Target, an MJ1316 RNA cyclic group end recognition domain-containing protein from Archaea: MRPVQDVLNQIKWDKKIKPEEYTIEYRDFGKLTAIPYTAIKKIEGLFIIIEKNGEETNIPLHRIKIIKQKGEIIWQRSSAD

Starting design, a 92-residue minibinder: MTREEFRRKLESYGFSPGLVKFFMNAFSPYSYLIEMHEEKYGRDNINLEDLYEDLVDVANDRAEELPPKLRREARRKLRRVARMFLRENGLL

The site on the target combines a basic patch (Arg27, His62, Arg63, Lys65) with nonpolar side chains (Phe29, Leu46, Phe47, Pro60), the strand residues Thr57 and Asn58, and a tail running from Arg77 to Asp81. In the starting design, the binder's helix 2 lies against the nonpolar residues, the acidic side chains of helix 3 face the basic patch, and helices 3 and 4 both reach the tail.

All structures and effects on binding described here are inferred by computation, not observed in experiments. Each variant is compared with the parent sequence, meaning the best design up to that point.

## Position 36

What does M36W do in the binder's helix 2? Predicted affinity increases sharply. Met36 rests on the target's Phe47 and Pro60. Tryptophan keeps that footing, extends to Asn58 and Arg63, and hydrogen-bonds to Asn58. Its indole offers both a broad nonpolar face and an NH donor, which probably suits this partly polar surface.

Nearby, binder Leu33 settles against Pro60, and binder Lys40 trades an awkward proximity to the positive Arg63 for a hydrogen bond to Thr57. Binder Asp50 gives up its salt bridge to Arg63 but bonds to the Phe29 backbone. This variant becomes the parent sequence.

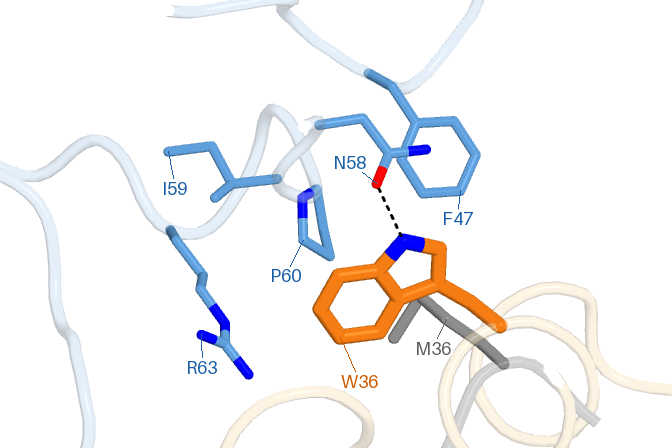
M36W beside target Phe47, Asn58, Pro60 and Arg63, with the old side chain gray, the new one orange and target residues blue. Dashes in these pictures mark polar contacts in a single prediction; the description keeps to bonds found in a majority of the models.

## Positions 40, 58 and 76

How does K40I + V58E + R76L fare? It comes out far behind in the prediction, with no reliable binding geometry. Isoleucine cannot make the hydrogen bond from binder Lys40 to target Thr57, and glutamate puts a charge where binder Val58 lay against target His62. Binder Arg76 only grazed the target's Asp81. Either of the first two changes could be costly, but their effects cannot be separated.

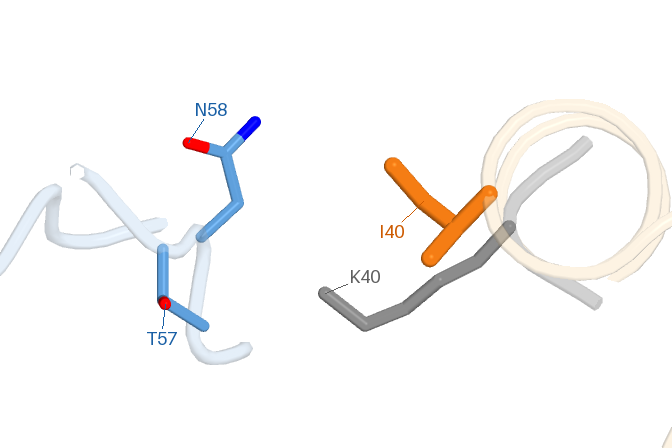
K40I with target Thr57 and Asn58.

## Position 64

Does E64G in helix 3 matter? Predicted affinity is essentially unchanged. Neither glutamate nor glycine holds a lasting contact with the target here, which may explain the tolerance. Binder Asp50 loses its hydrogen bond to the target's Phe29 backbone without evident cost. The parent sequence stays.

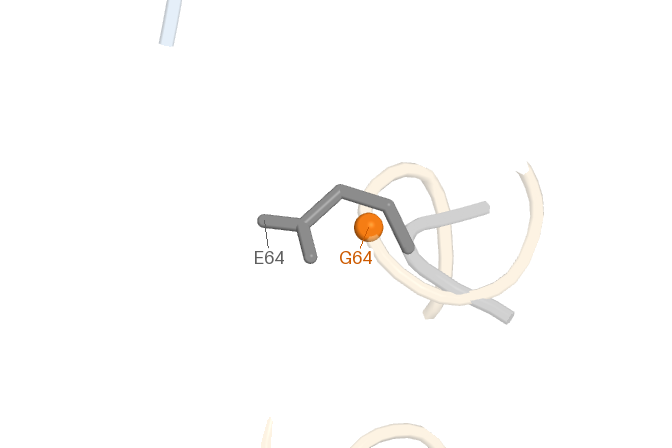
E64G, with no target residue near enough to be drawn.

## Positions 50, 53 and 75

What follows from D50S + E53D + R75K? The combination is computed to be unfavorable. Binder Asp50 forms a salt bridge with target Arg27 and touches Phe29, including its backbone. Serine exchanges these for a hydrogen bond to Arg63. Binder Asp53 still leans on Arg27, Lys75 skims Asp81 as arginine did, and contacts with target His62 shift among the residues of helix 3. Removing a negative charge beside the basic patch is a plausible cause, though it is not tested alone.

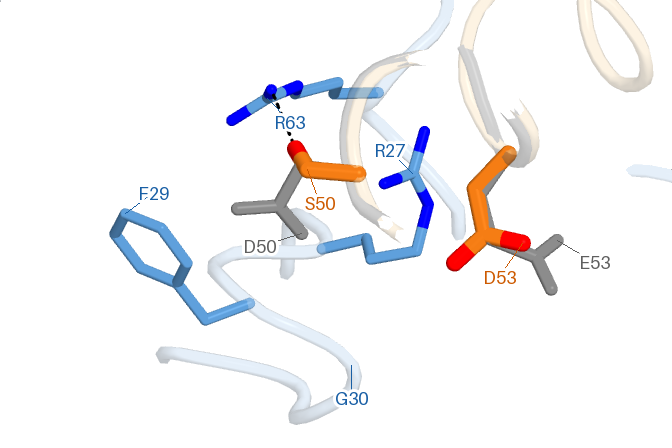
D50S and E53D with target Arg27, Phe29, Gly30 and Arg63.

## Position 79

What is the effect of R79Q in helix 4? Predicted affinity decreases steeply. Arginine and glutamine both only brush the target's Asp81, so direct contacts do not explain the size of the drop. Elsewhere, binder Asp50 and Glu53 gain salt bridges, while Asp50 and Asn60 lose hydrogen bonds to the target backbone at Phe29 and Ser78, respectively. The positive charge may help hold the acidic end of the tail in place.

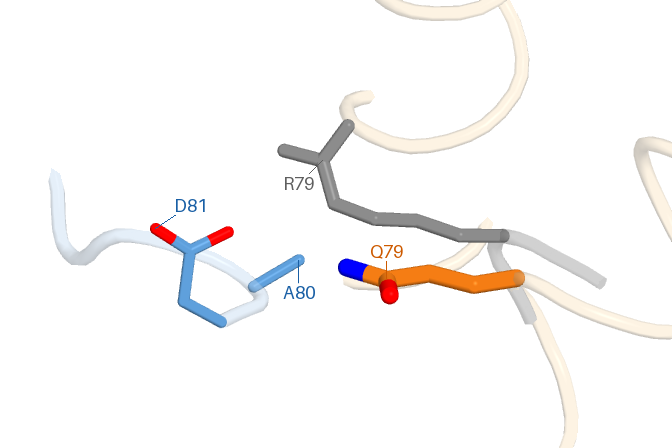
R79Q with target Ala80 and Asp81.

## Position 40

How does K40S compare with the parent sequence? It is less likely to bind, by the model. Binder Lys40 reaches across to hydrogen-bond with target Thr57, whereas serine keeps no regular contact, and the bond from binder Asp50 to the Phe29 backbone also disappears. Serine can donate a hydrogen bond but is probably too short to deliver it here.

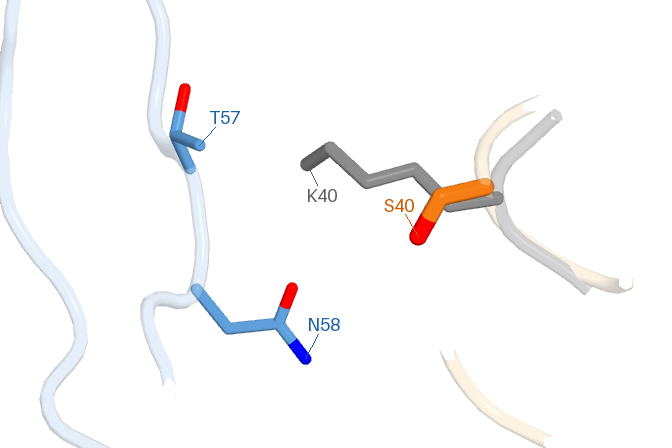
K40S with target Thr57 and Asn58.

## Positions 53, 54 and 75

What happens with E53N + D54E + R75Q? Predicted affinity is much lower, and the model cannot place the binder with confidence. In the parent sequence, Asp54 pairs with the target's Arg27 and Arg63, Glu53 lies against Arg27, and Arg75 is at the fringe near Asp81. Glutamate at 54 keeps the charge but moves it outward by one carbon, which might spoil a close fit. The other changes could also contribute.

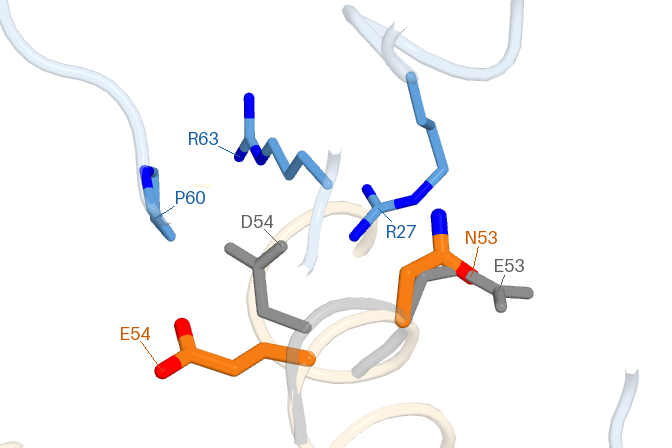
D54E and E53N, laid onto the earlier design's pose, with target Arg27, Pro60 and Arg63.

## Positions 40, 54 and 75

Where does K40A + D54N + R75K land? It falls far behind in the prediction and yields no dependable model of the complex. Asparagine has roughly the shape of binder Asp54 but lacks the charge for salt bridges to target Arg27 and Arg63. Alanine also removes the side chain that bonds to Thr57. Since shortening Lys40 is already predicted to hurt, the loss cannot be assigned to position 54 alone.

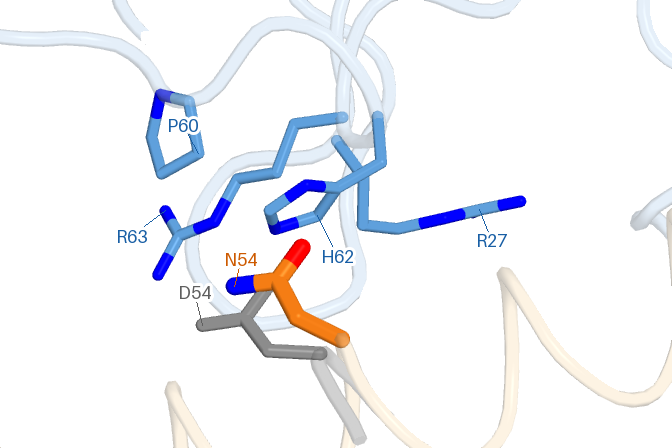
D54N with target Arg27, Pro60, His62 and Arg63.

## Position 36 with isoleucine

What does W36I do? It is computed to be strongly unfavorable, leaving the binder's placement uncertain. Isoleucine is nonpolar, but it is short and branched near the backbone. It probably cannot cover the target's Phe47, Asn58, Pro60 and Arg63 as tryptophan does, and it has no side-chain donor for Asn58. Hydrophobicity alone seems insufficient.

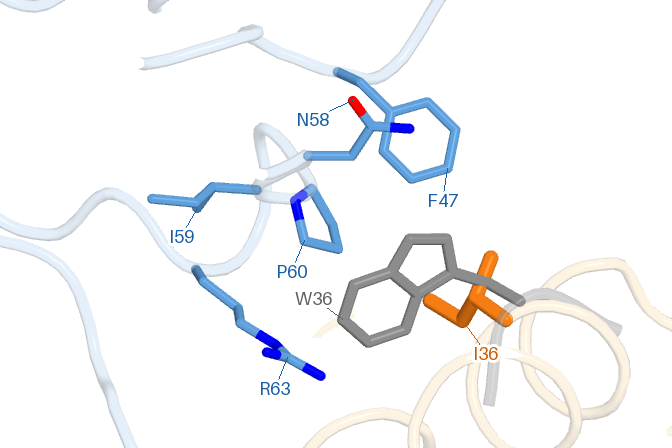
W36I with target Phe47, Asn58, Pro60 and Arg63.

## Position 84

How does the design respond to M84W in helix 4? It comes out about level in the prediction. Neither side chain makes sustained contact with the target, so the larger ring apparently has nothing to add to the interface. The parent sequence keeps Met84.

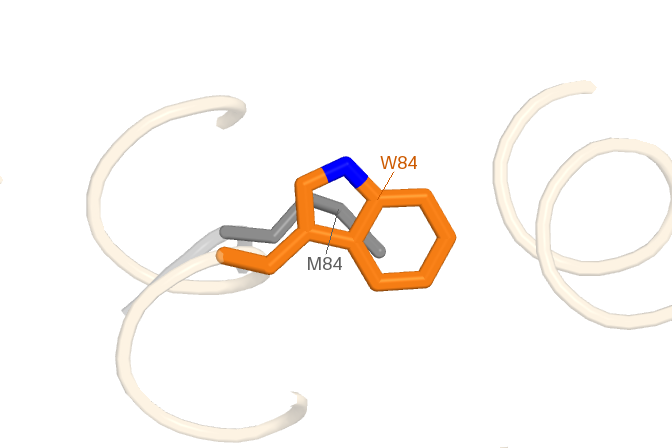
M84W, with no target residue within drawing range.

## Position 36 with glycine

What is the result of W36G? The variant is far less likely to bind, by the model, which finds no convincing arrangement of the two proteins. Glycine removes the whole side chain that covers target Phe47 and Pro60 and bonds to Asn58, and it may also loosen helix 2. Together, the residues tried here suggest that Trp36 is an anchor.

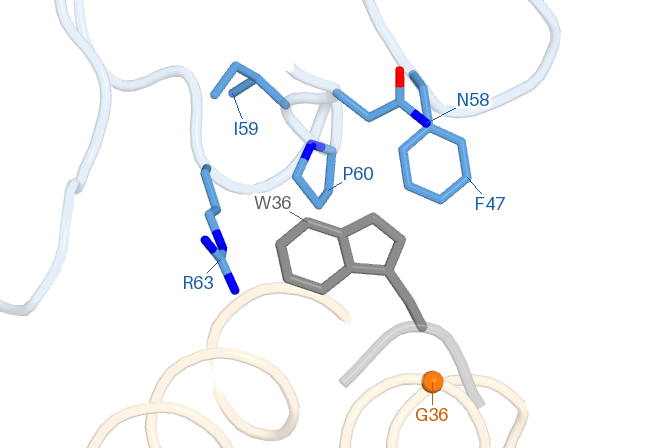
W36G with target Phe47, Asn58, Pro60 and Arg63.

## Positions 54, 60 and 79

How does D54E + N60Q + R79P turn out? Predicted affinity decreases greatly, and no trustworthy complex emerges. The changes lengthen both binder Asp54, which pairs with target Arg27 and Arg63, and binder Asn60, which bonds to the Ser78 backbone and touches Ala80. Proline removes the charge at 79 and is likely to distort helix 4. With so many possible causes, the effect of D54E itself remains uncertain.

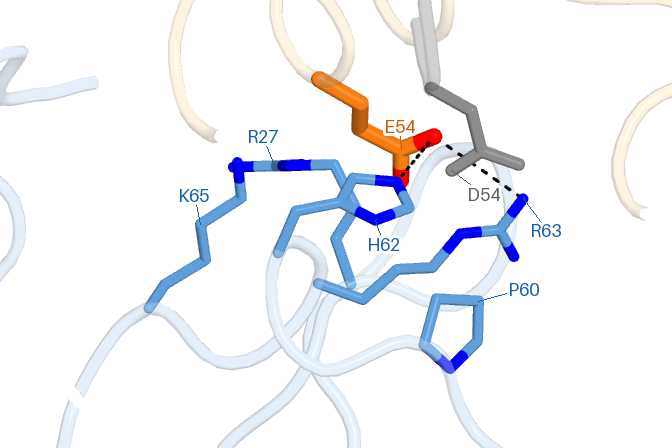
D54E with target Arg27, Pro60, His62, Arg63 and Lys65.

## Positions 41, 50 and 65

What comes of Y41F + D50E + E65V? Predicted affinity is higher. Binder Tyr41 only grazes target Phe29, while phenylalanine sits properly against it. Binder Glu50 retains the aspartate's contacts with Arg27 and Phe29, and adds a salt bridge to Arg63 and a hydrogen bond to the Gly30 backbone. Binder Lys40 also gains a bond to Asn58. Position 65 stays clear of the target with either residue.

The longer acidic side chain and the closer aromatic contact are both reasonable explanations, but neither is isolated. All three changes enter the parent sequence.

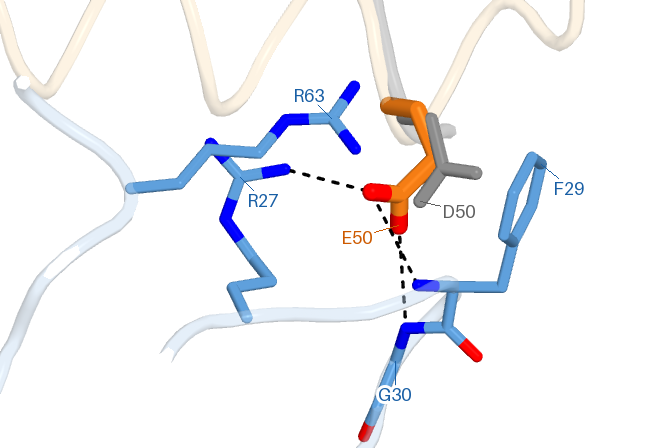
D50E with target Arg27, Phe29, Gly30 and Arg63.

## Position 32

What does Y32S do in helix 2? The change is computed to be favorable. Binder Tyr32 lies against the target's Leu46 and Phe47, which serine scarcely reaches. However, binder Pro29 now meets Leu46, Leu33 meets Phe47, and the Glu53 backbone bonds to Arg27, although a backbone hydrogen bond between binder Arg75 and target Asp81 is lost. The bulky tyrosine may have kept its neighbors from seating closely. Ser32 is carried forward in the new parent sequence.

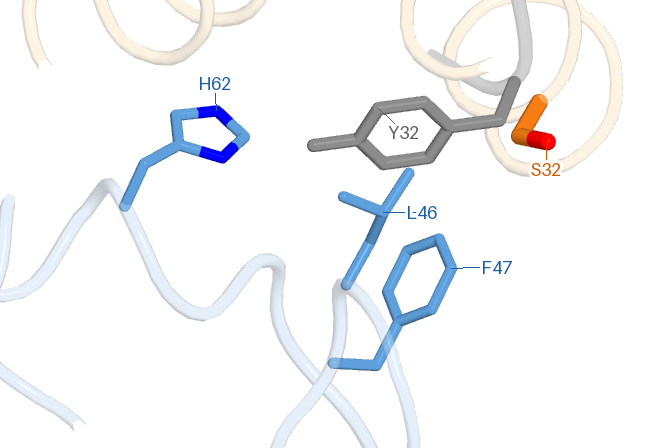
Y32S with target Leu46, Phe47 and His62.

## Position 75

Does R75K make a difference on its own? Predicted affinity stays about the same. Binder Arg75 now rests on target Ala80, and lysine instead hydrogen-bonds to Ser78 and the Ser79 backbone. These long, positive side chains seem to offer equivalent ways of meeting the tail. The parent sequence retains arginine.

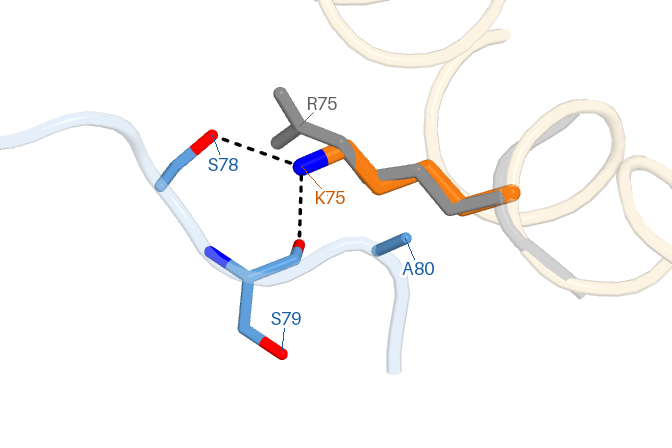
R75K with target Ser78, Ser79 and Ala80.

## Position 79 with asparagine

How does R79N fare? It comes out behind in the prediction. In the current parent sequence, Arg79 forms a salt bridge with target Asp81, whereas the short, neutral asparagine has no stable partner. Binder Asn60 also loses its hold on Ser78 and Ala80, and the Glu53 backbone bond to Arg27 goes. Arginine therefore appears to support contacts beyond its own.

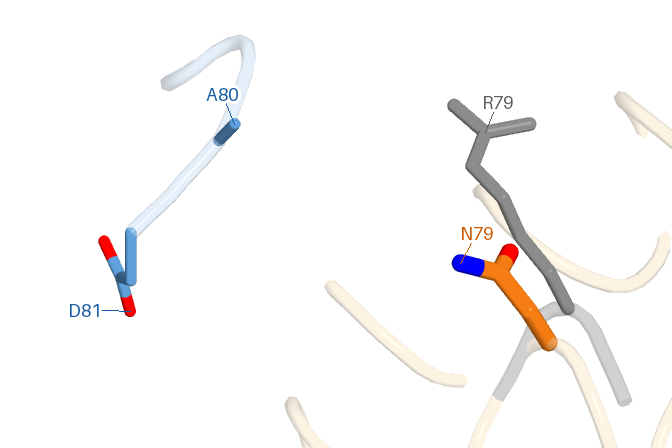
R79N with target Ala80 and Asp81.

## Position 50

What is the effect of E50Y in helix 3? Predicted affinity is far lower. Tyrosine still touches target Phe29 and bonds to its backbone, but the glutamate's salt bridges to Arg27 and Arg63 and its bond to Gly30 are gone. Binder Asn47 and Asp54 also lose contact with Phe29 and Pro60, respectively. A new salt bridge from binder Glu53 to Arg27 does not make up the difference. Position 50 seems to need a negative charge, and the ring's bulk may add to the cost.

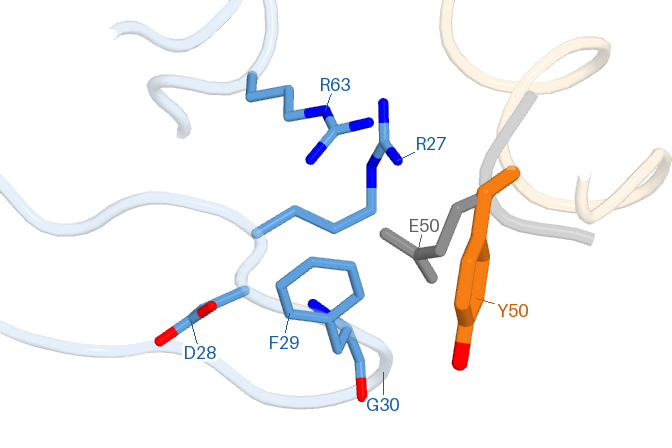
E50Y with target Arg27, Phe29, Gly30 and Arg63.

## Position 79 with glutamate

What happens with R79E? The variant is less likely to bind, by the model. The salt bridge to target Asp81 disappears, binder Leu78 leaves Ala80, and binder Asn60 again loses its bond to the Ser78 backbone. Glutamate could repel Asp81, but neutral replacements are also predicted to be unfavorable, so the loss of arginine is the simpler explanation.

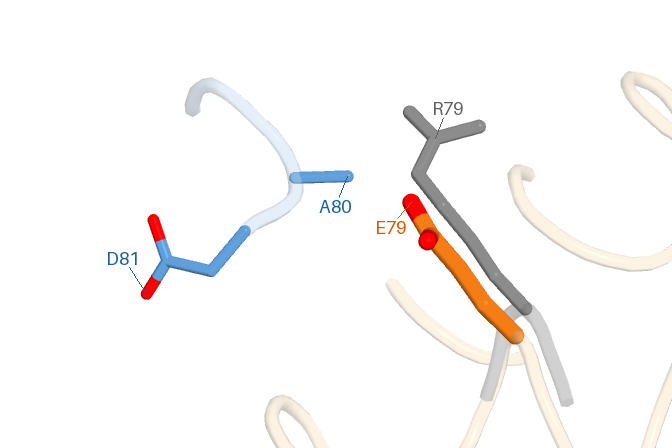
R79E with target Ala80 and Asp81.

## The final design

The best design overall carries Y32S + M36W + Y41F + D50E + E65V. Its predicted affinity is much higher than that of the starting design, and its interface is modelled with confidence.

Final sequence: MTREEFRRKLESYGFSPGLVKFFMNAFSPYSSLIEWHEEKFGRDNINLEELYEDLVDVANDRAEVLPPKLRREARRKLRRVARMFLRENGLL

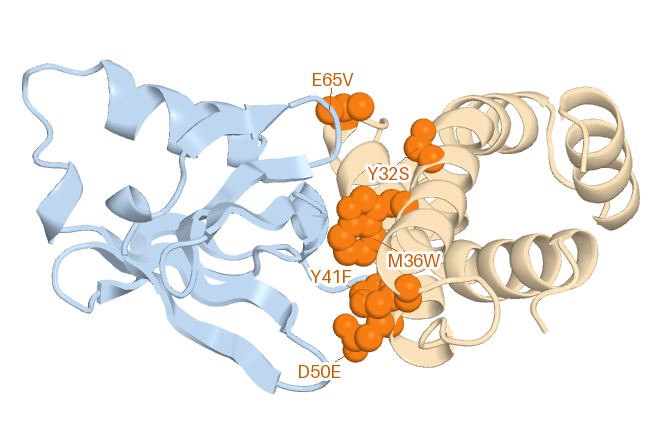
The whole final complex, with the target pale blue, the binder pale orange and side chains that differ from the start as orange spheres.

## What this target wants

On binder helix 2, the predictions favor tryptophan at 36, covering target Phe47 and Pro60 while bonding to Asn58, and a long donor such as lysine at 40 for Thr57 and Asn58. Serine is preferred to tyrosine at 32, apparently making room for binder Pro29 and Leu33. Phe41 fits against target Phe29, although its separate contribution is unknown.

On helix 3, they favor acidic side chains facing the basic patch. Glu50 and Asp54 pair with target Arg27 and Arg63, and Asp57 with Arg27 and Lys65. The case for Glu50 is direct, while Asp54 is changed only in combinations and Asp57 is never varied. At the target's tail, the preference is for binder Arg79 opposite Asp81, with Asn60 bonding to the Ser78 backbone. Position 75 accepts arginine or lysine, and the changes tried at 64 and 84 make little difference.

The predictions argue against shrinking Trp36, shortening Lys40, removing the charge at 50 or replacing Arg79, even in a model where that arginine seems hardly to reach the target.